# Fitting a nanobody to the helical face of an anti-sigma factor antagonist

A protein surface that mixes aliphatic side chains with hydroxyls, amides and arginines poses a double problem: a binder has to cover the greasy parts while making up for the water it strips from the polar ones. The target here, an anti-sigma factor antagonist, presented such a surface across its helices and adjoining loops.

Target sequence: MFGVPPGGETSVTSHPDPRDGEMIRTTFDAVTEELEPGVLLVRLSGEIDIATTDFAAESIRAAVAPPARLVLIDVSAVTFCSSAGLGNLVEARNLAGQHNITLALVGVGRPVDRPLSVTGLGGQFRIYADVEEARRELP

Starting nanobody sequence: QLQLVESGGGLVQAGGSMRLSCAASGSIITHVMGWHRQAPGKQRELVAAILGSLTNYDDSVKGRFTISRDNTKNTVYLQMNSLKVEDTAVYYCARDFYSDSGDSYWGQGTQVTVSS

Here is the predicted structure of the unmutated complex.
Amino acid sequence: MFGVPPGGETSVTSHPDPRDGEMIRTTFDAVTEELEPGVLLVRLSGEIDIATTDFAAESIRAAVAPPARLVLIDVSAVTFCSSAGLGNLVEARNLAGQHNITLALVGVGRPVDRPLSVTGLGGQFRIYADVEEARRELP
Amino acid sequence: QLQLVESGGGLVQAGGSMRLSCAASGSIITHVMGWHRQAPGKQRELVAAILGSLTNYDDSVKGRFTISRDNTKNTVYLQMNSLKVEDTAVYYCARDFYSDSGDSYWGQGTQVTVSS
């Protein structure tokens, strides 16, 4: 199920019906859950590239907005991250700043770590090994 | 095929300033752009990177160098102030330079020589 439409989340996950969505890219998914009031976890999985970046952006924009106070973006299941995907993370950081929301990345593996390390942009993000660590270190 | 062409290099005295330009033959707006440099006998190293409004600098150039971009001209700049002899290098412009998949692009480089 996508974490997008209210009420509709339910009937089924995916934003559009998975059957009708054979055209939906199966190589990427974004699922948002509320861990407690104001604390959201966005789990990204698969490949973030030009073909999937609009969906990733939509999911991030929905989560990084009032009334959220903390948004954790879990990238542990991301297998590829293009410059467009890095752009999604930069936009998340910008939105968080605009709304006074704390943003952190968790589970940064090589597909995300390498671009962040090679560009040196990783120092602009709060990064934790996992959700448990982030929740312990952040209010 | 994207082409990146650096210009603006040359000889400058220590303490001076110089601005490098990198003209791209296509859009750079959603891409990571960066300047690297390679001094004689050294490995090529990242000097500065930019993606959207987010920038990063090597510690040796912070406060002296500024990366910027003009998306309408598909051009990236490196303003270099308070130049030191150790800034002498060939400076390369690059797009998406972290990529192993062949969608990274590099310019041919422009020489910057700082004399004492």
């Amino acid at each position: 199920m996508f974490g997008v439409p209210p009420g509709g989340e339910t009937s089924v996950t995916s934003h559009p019906d998975p059957r009708d969505g054979e055209m939906i890219r199966t190589t990427f998914d974004a699922v948002t859950e509320e861990l407690e009031p104001g604390v959201l976890l966005v789990r990204l999985s698969g490949e973030i590239d030009i073909a999937t970046t609009d969906f990733a952006a939509e999911s991030i924009r929905a989560a990084v907005a009032p009334p959220a106070r903390l948004v954790l973006i879990d990238v542990s299941a991301v297998t590829f991250c293009s410059s467009a995907g890095l752009g999604n993370l930069v936009e998340a950081r910008n939105l968080a700043g605009q709304h006074n929301i704390t943003l952190a990345l968790v589970g940064v593996g090589r597909p995300v770590d390498r671009p962040l390390s090679v560009t040196g942009l990783g120092g602009q993000f709060r990064i934790y090994a996992d959700v448990e660590e982030a929740r312990r270190e952040l209010p | 095929q994207l082409q990146l062409v650096e210009s603006g290099g040359g000889l400058v005295q220590a303490g001076g300033s110089m601005r490098l330009s990198c003209a791209a033959s296509g859009s750079i707006i959603t891409h990571v752009m960066g300047w690297h440099r390679q001094a004689p006998g050294k490995q090529r190293e990242l000097v500065a990177a930019i993606l959207g409004s987010l920038t990063n600098y090597d510690d040796s150039v912070k406060g002296r160098f500024t990366i910027s971009r003009d998306n309408t001209k598909n051009t990236v700049y490196l303003q270099m102030n308070s130049l030191k002899v150790e800034d002498t290098a060939v400076y390369y412009c690059a797009r998406d330079f972290y990529s192993d998949s062949g969608d990274s692009y590099w310019g041919q480089g422009t020489q910057v020589t700082v004399s004492s």

All structures and binding effects below were model predictions, and experiments might show something different. Numbering runs sequentially along each chain, without an antibody scheme. Each mutation was made in the working design, the best nanobody up to that point.

## Step 1: Asp96→Lys

With lysine at CDR3 position 96, the nanobody was predicted to bind much more weakly. The aspartate had only grazed target Ser83, and the variant could not be placed reliably. The charge reversal may have disturbed the loop, but the contacts gave no explanation.

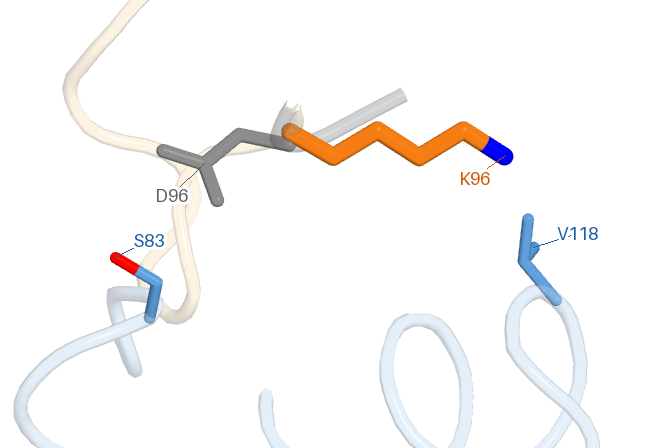
Asp96→Lys laid onto the earlier design's pose, with the old side chain gray, the new one orange, and target Ser83 and Val118 blue. Dashes in these pictures mark polar contacts in a single prediction; some don't hold up in repeat predictions, and the text doesn't count them.

## Step 2: Phe97→Met

Methionine at CDR3 position 97 weakened predicted binding. The phenylalanine ring had rested against target Val118 and Thr119, which the flexible thioether chain only brushed. Hydrophobicity alone apparently could not replace a broad, rigid face.

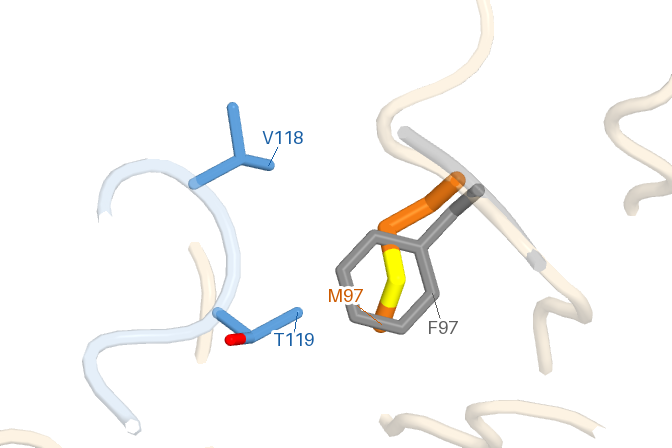
Phe97→Met beside target Val118 and Thr119.

## Step 3: Phe97→Ser

A serine variant at the same position was predicted to bind far more weakly. It kept only a glancing contact with target Val118 and no longer reached Thr119, suggesting that the cost grew as nonpolar bulk was removed. Phe97 stayed.

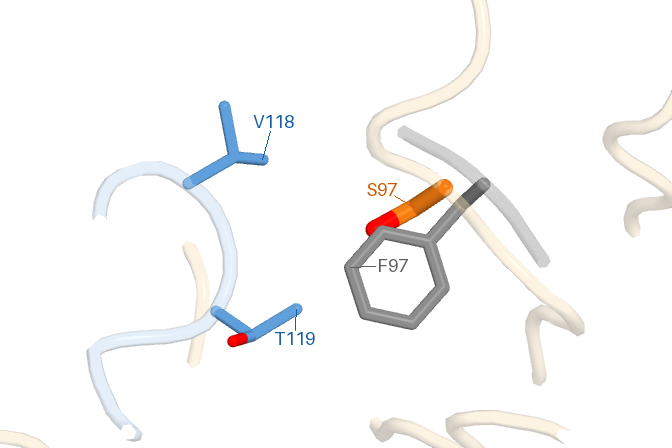
Phe97→Ser with target Val118 and Thr119.

## Step 4: Ala49→Glu

Glutamate in place of CDR2 Ala49 gave a design expected to bind much more weakly. The alanine methyl had sat against target Thr119, whereas the variant had no dependable binding geometry. A long, charged side chain was probably hard to bury there.

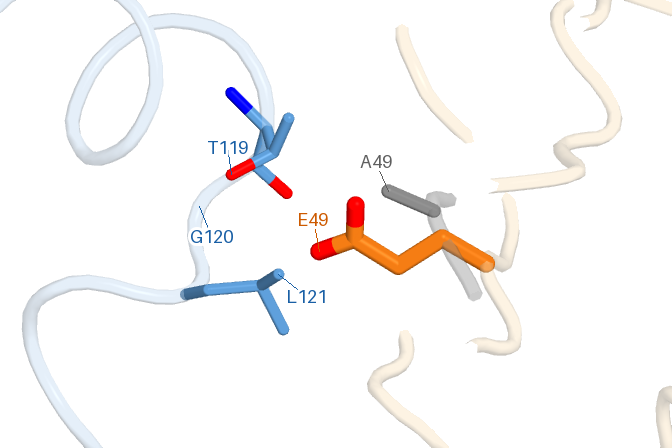
Ala49→Glu near target Thr119, Gly120 and Leu121.

## Step 5: Ala49→Leu

Predicted binding also fell sharply with leucine at position 49. Again no trustworthy pose emerged. Since leucine is uncharged, the two results pointed to limited room beside target Thr119, and the starting sequence remained the working design.

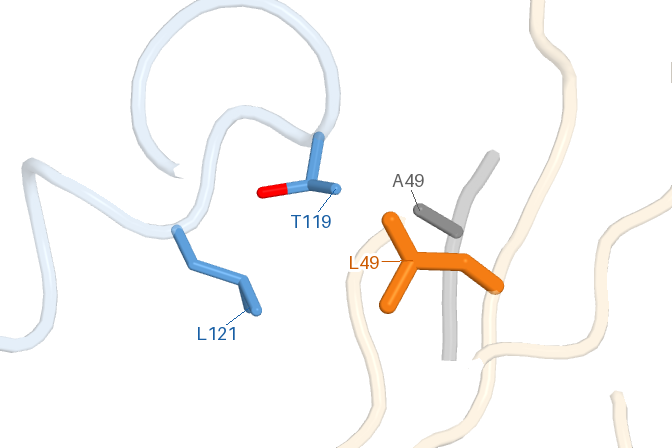
Ala49→Leu near target Thr119 and Leu121.

## Step 6: Ser99→Thr

The nanobody was predicted to bind more tightly with threonine at CDR3 position 99, and this became the working design. Neither residue touched the target consistently, so the contacts did not explain the gain. The β-branched side chain may have steadied the loop.

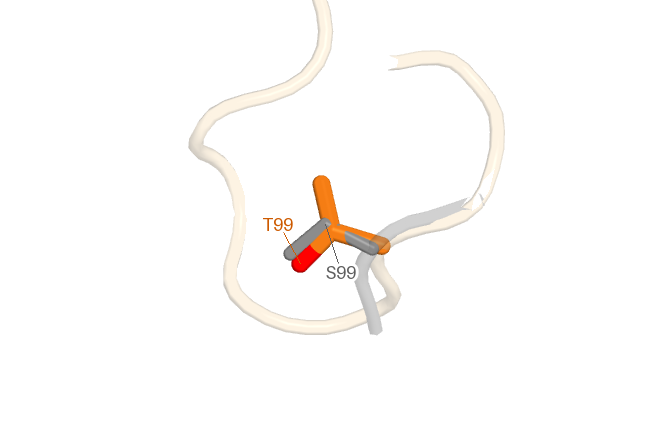
Ser99→Thr, with no target residue close enough to be drawn.

## Step 7: Leu54→His

Histidine at CDR2 position 54 led to weaker predicted binding. Leucine had lain against target Val90, Arg93, Gln124 and Phe125; histidine instead met Thr119 and Leu121 and hydrogen-bonded to the Thr119 backbone.

Nearby contacts shifted too. Binder Leu46 and Asn56 picked up target Val118, while binder Leu46 and Ala49 lost target Thr119 and binder Leu51 lost target Val90. The new arrangement seemingly did not repay the lost packing.

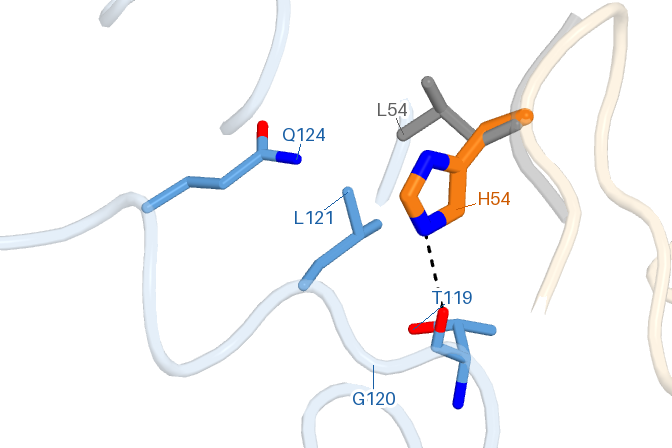
Leu54→His, with the old binder laid onto the new pose, near target Thr119, Gly120, Leu121 and Gln124.

## Step 8: Leu54→Trp

With tryptophan there, the design was predicted to bind far more weakly. The indole lay on target Thr119, Gly120, Leu121 and Gln124, leaving Val90, Arg93 and Phe125. Hydrogen bonds from binder Ser53 to target Asn94 and from the binder's Thr55 backbone to target Gln124 disappeared, as though the large ring had displaced CDR2.

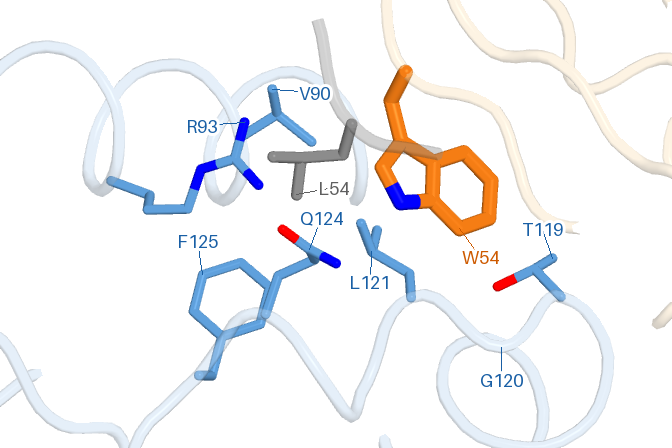
Leu54→Trp among target residues including Val90, Arg93, Thr119 and Gln124.

## Step 9: Thr30→Asn

Changing CDR1 Thr30 to asparagine greatly weakened computed binding. Threonine had only skimmed target Ser83 and Ala84, while asparagine settled against Ala84 with a hydrogen bond between their backbones. These contacts did not account for the loss, a reminder that an added hydrogen bond need not improve a design.

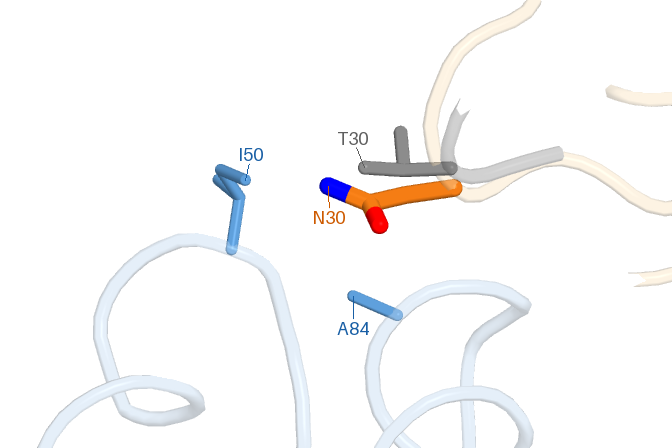
Thr30→Asn with target Ile50 and Ala84.

## Step 10: Leu51→Val

Shortening CDR2 Leu51 to valine produced a variant predicted to bind more weakly. Both side chains reached target Leu86, Val90 and Leu121. Elsewhere, binder Val32 and Asn56 gained contacts, but binder Tyr98 lost target Leu86. Valine perhaps filled this hydrophobic patch less well and made its neighbours adjust.

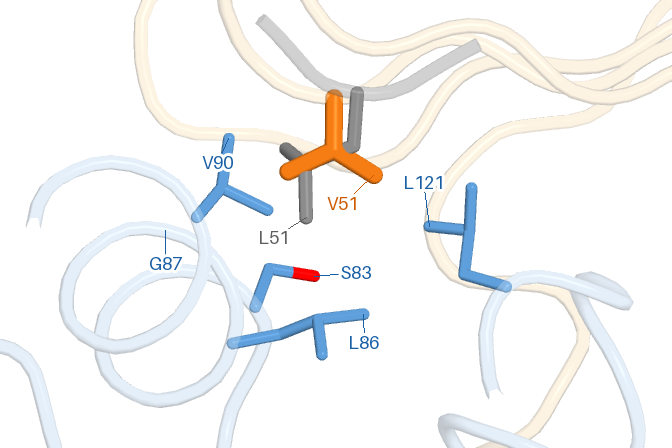
Leu51→Val facing target Ser83, Leu86, Gly87, Val90 and Leu121.

## Step 11: Leu54→Val

The design with valine at position 54 was expected to bind much more weakly. It touched only target Leu121, giving up leucine's contacts with Val90, Arg93, Gln124 and Phe125. The chemistry was similar, so reach and shape were the likely problem.

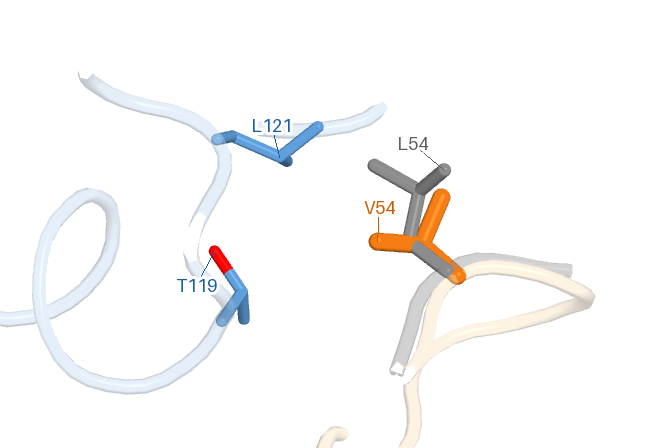
Leu54→Val, with the old binder laid onto the new pose, beside target Thr119 and Leu121.

## Step 12: Val32→Thr

Threonine at CDR1 position 32 caused a large drop in predicted binding. Valine had leaned on target Thr119; threonine instead hydrogen-bonded to target Ser83 through both backbone and side chain. As the residues are nearly the same shape, removing water from the hydroxyl may have cost more than those bonds returned.

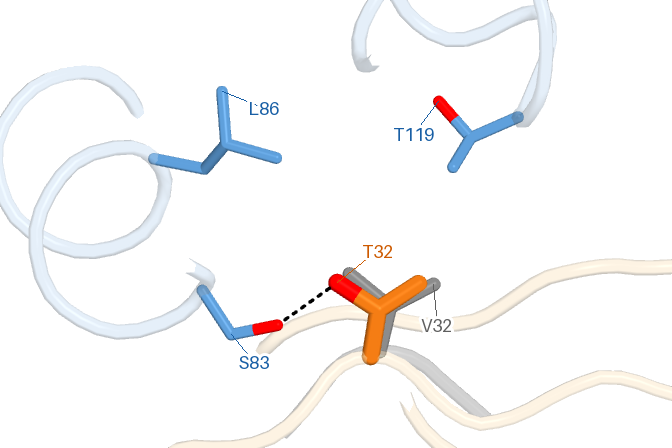
Val32→Thr with target Ser83, Leu86 and Thr119.

## Step 13: Val32→Asn

An asparagine variant at position 32 was likewise predicted to bind far more weakly. Its placement was too uncertain to tell what replaced valine's contact with target Thr119. Both polar substitutions suggested a preference for a nonpolar group, and the working design still carried only Ser99→Thr.

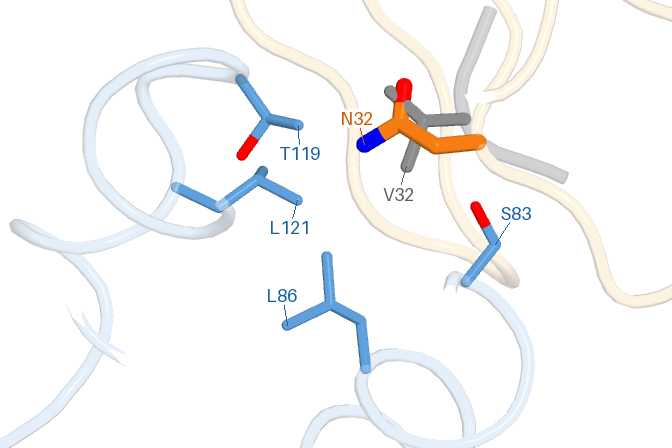
Val32→Asn with target Ser83, Leu86, Thr119 and Leu121.

## Step 14: Ala49→Thr

With threonine at position 49, the nanobody was predicted to bind more tightly, and the mutation was kept. Threonine preserved alanine's contact with target Thr119, hydrogen-bonded to that residue's backbone and reached target Leu121. Binder Asn56 moved its hydrogen bond from the backbone of target Thr119 to that of Gly120, and binder Tyr98 gained contact with Thr119. Threonine was apparently compact enough to fit where leucine and glutamate had not, with a polar partner within reach.

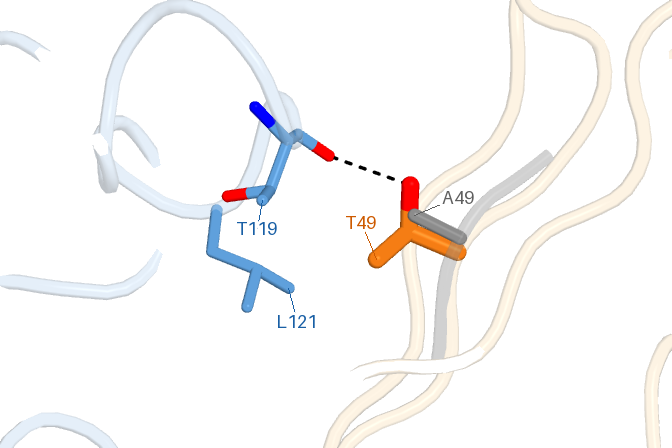
Ala49→Thr beside target Thr119 and Leu121.

## Step 15: Tyr98→Phe

Phenylalanine at CDR3 position 98 tightened predicted binding and joined the working design. Tyrosine's hydrogen bonds to target Ser83 gave way to packing against Ser82 and Ser83. The ring still covered target Leu86, Pro115, Val118 and Thr119, and the backbone still bonded to target Arg114. Binder Asn56 also gained a hydrogen bond to target Gln124. The ring may have seated more comfortably with no hydroxyl to accommodate.

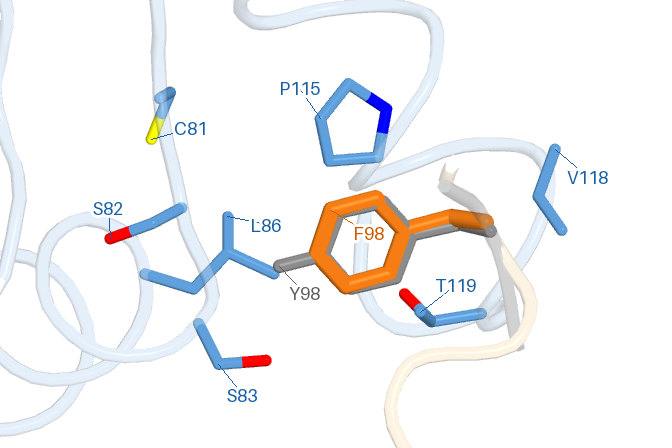
Tyr98→Phe among target residues including Ser82, Ser83, Leu86, Pro115 and Val118.

## Step 16: Thr49→Gly

Glycine at position 49 left a design predicted to bind much more weakly, so threonine was retained. The hydrogen bond to target Thr119 and the packing against Thr119 and Leu121 vanished. Binder Leu54 also lost target Phe125, and binder Asn56 its bond to target Gln124. Deleting the side chain probably left a gap and loosened CDR2.

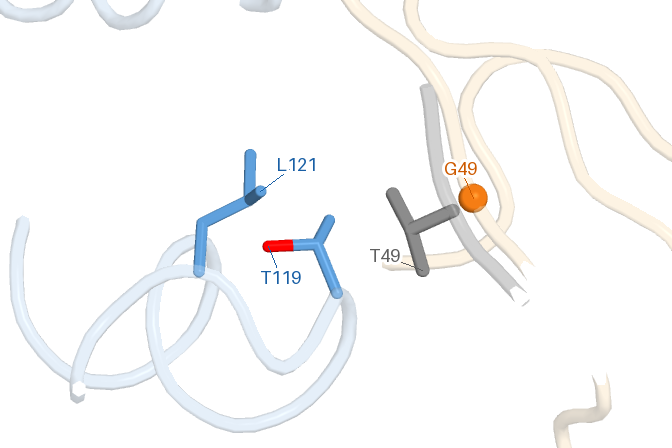
Thr49→Gly beside target Thr119 and Leu121.

## Step 17: Leu54→Arg

The variant with arginine at position 54 was predicted to bind more weakly and was set aside. Arginine kept contact with target Val90, Arg93 and Gln124 and hydrogen-bonded to Asn94 and Gln124, but lost Leu121 and Phe125. Binder Asn56 also lost its bond to target Gln124. Reduced packing and a positive charge close to target Arg93 plausibly outweighed the new bonds.

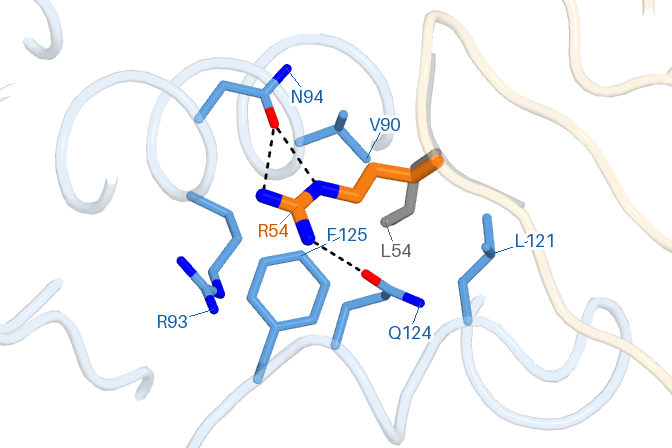
Leu54→Arg among target Val90, Arg93, Asn94, Leu121, Gln124 and Phe125.

## Ala49→Thr, Tyr98→Phe and Ser99→Thr together

The best design carried these three mutations. It was predicted to bind far more tightly than the starting nanobody, and its interface was modelled with confidence.

Final sequence: QLQLVESGGGLVQAGGSMRLSCAASGSIITHVMGWHRQAPGKQRELVATILGSLTNYDDSVKGRFTISRDNTKNTVYLQMNSLKVEDTAVYYCARDFFTDSGDSYWGQGTQVTVSS

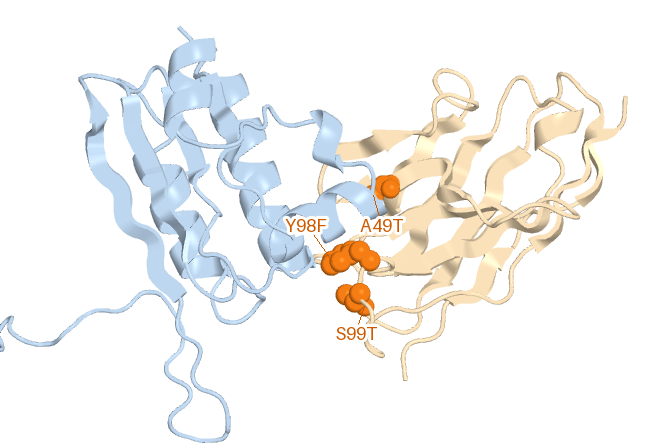
The whole final complex, with the target pale blue, the binder pale orange and the side chains that differ from the start as orange spheres.

The predictions favored a binder that surrounded target Thr119 and its hydrophobic neighbours with closely fitted side chains: phenylalanines at 97 and 98, full-length leucines at 51 and 54, nonpolar valine at 32 and compact, hydrogen-bonding threonine at 49. Threonine was also preferred at 99, without steady target contact. Around this core, binder Ser53, Thr55, Asn56 and Asp96 supplied hydrogen bonds and Asp100 formed a salt bridge with target Arg114, though of these only Asp96 was varied.

They disfavored long side chains or glycine at binder position 49, polar groups at 32, loss of the ring at 97, lysine at 96 and asparagine at 30. Shortening either leucine was costly, as was a ring or a positive charge at 54. Overall, the predictions favored new hydrogen bonds where the existing packing survived, and went against those gained at its expense.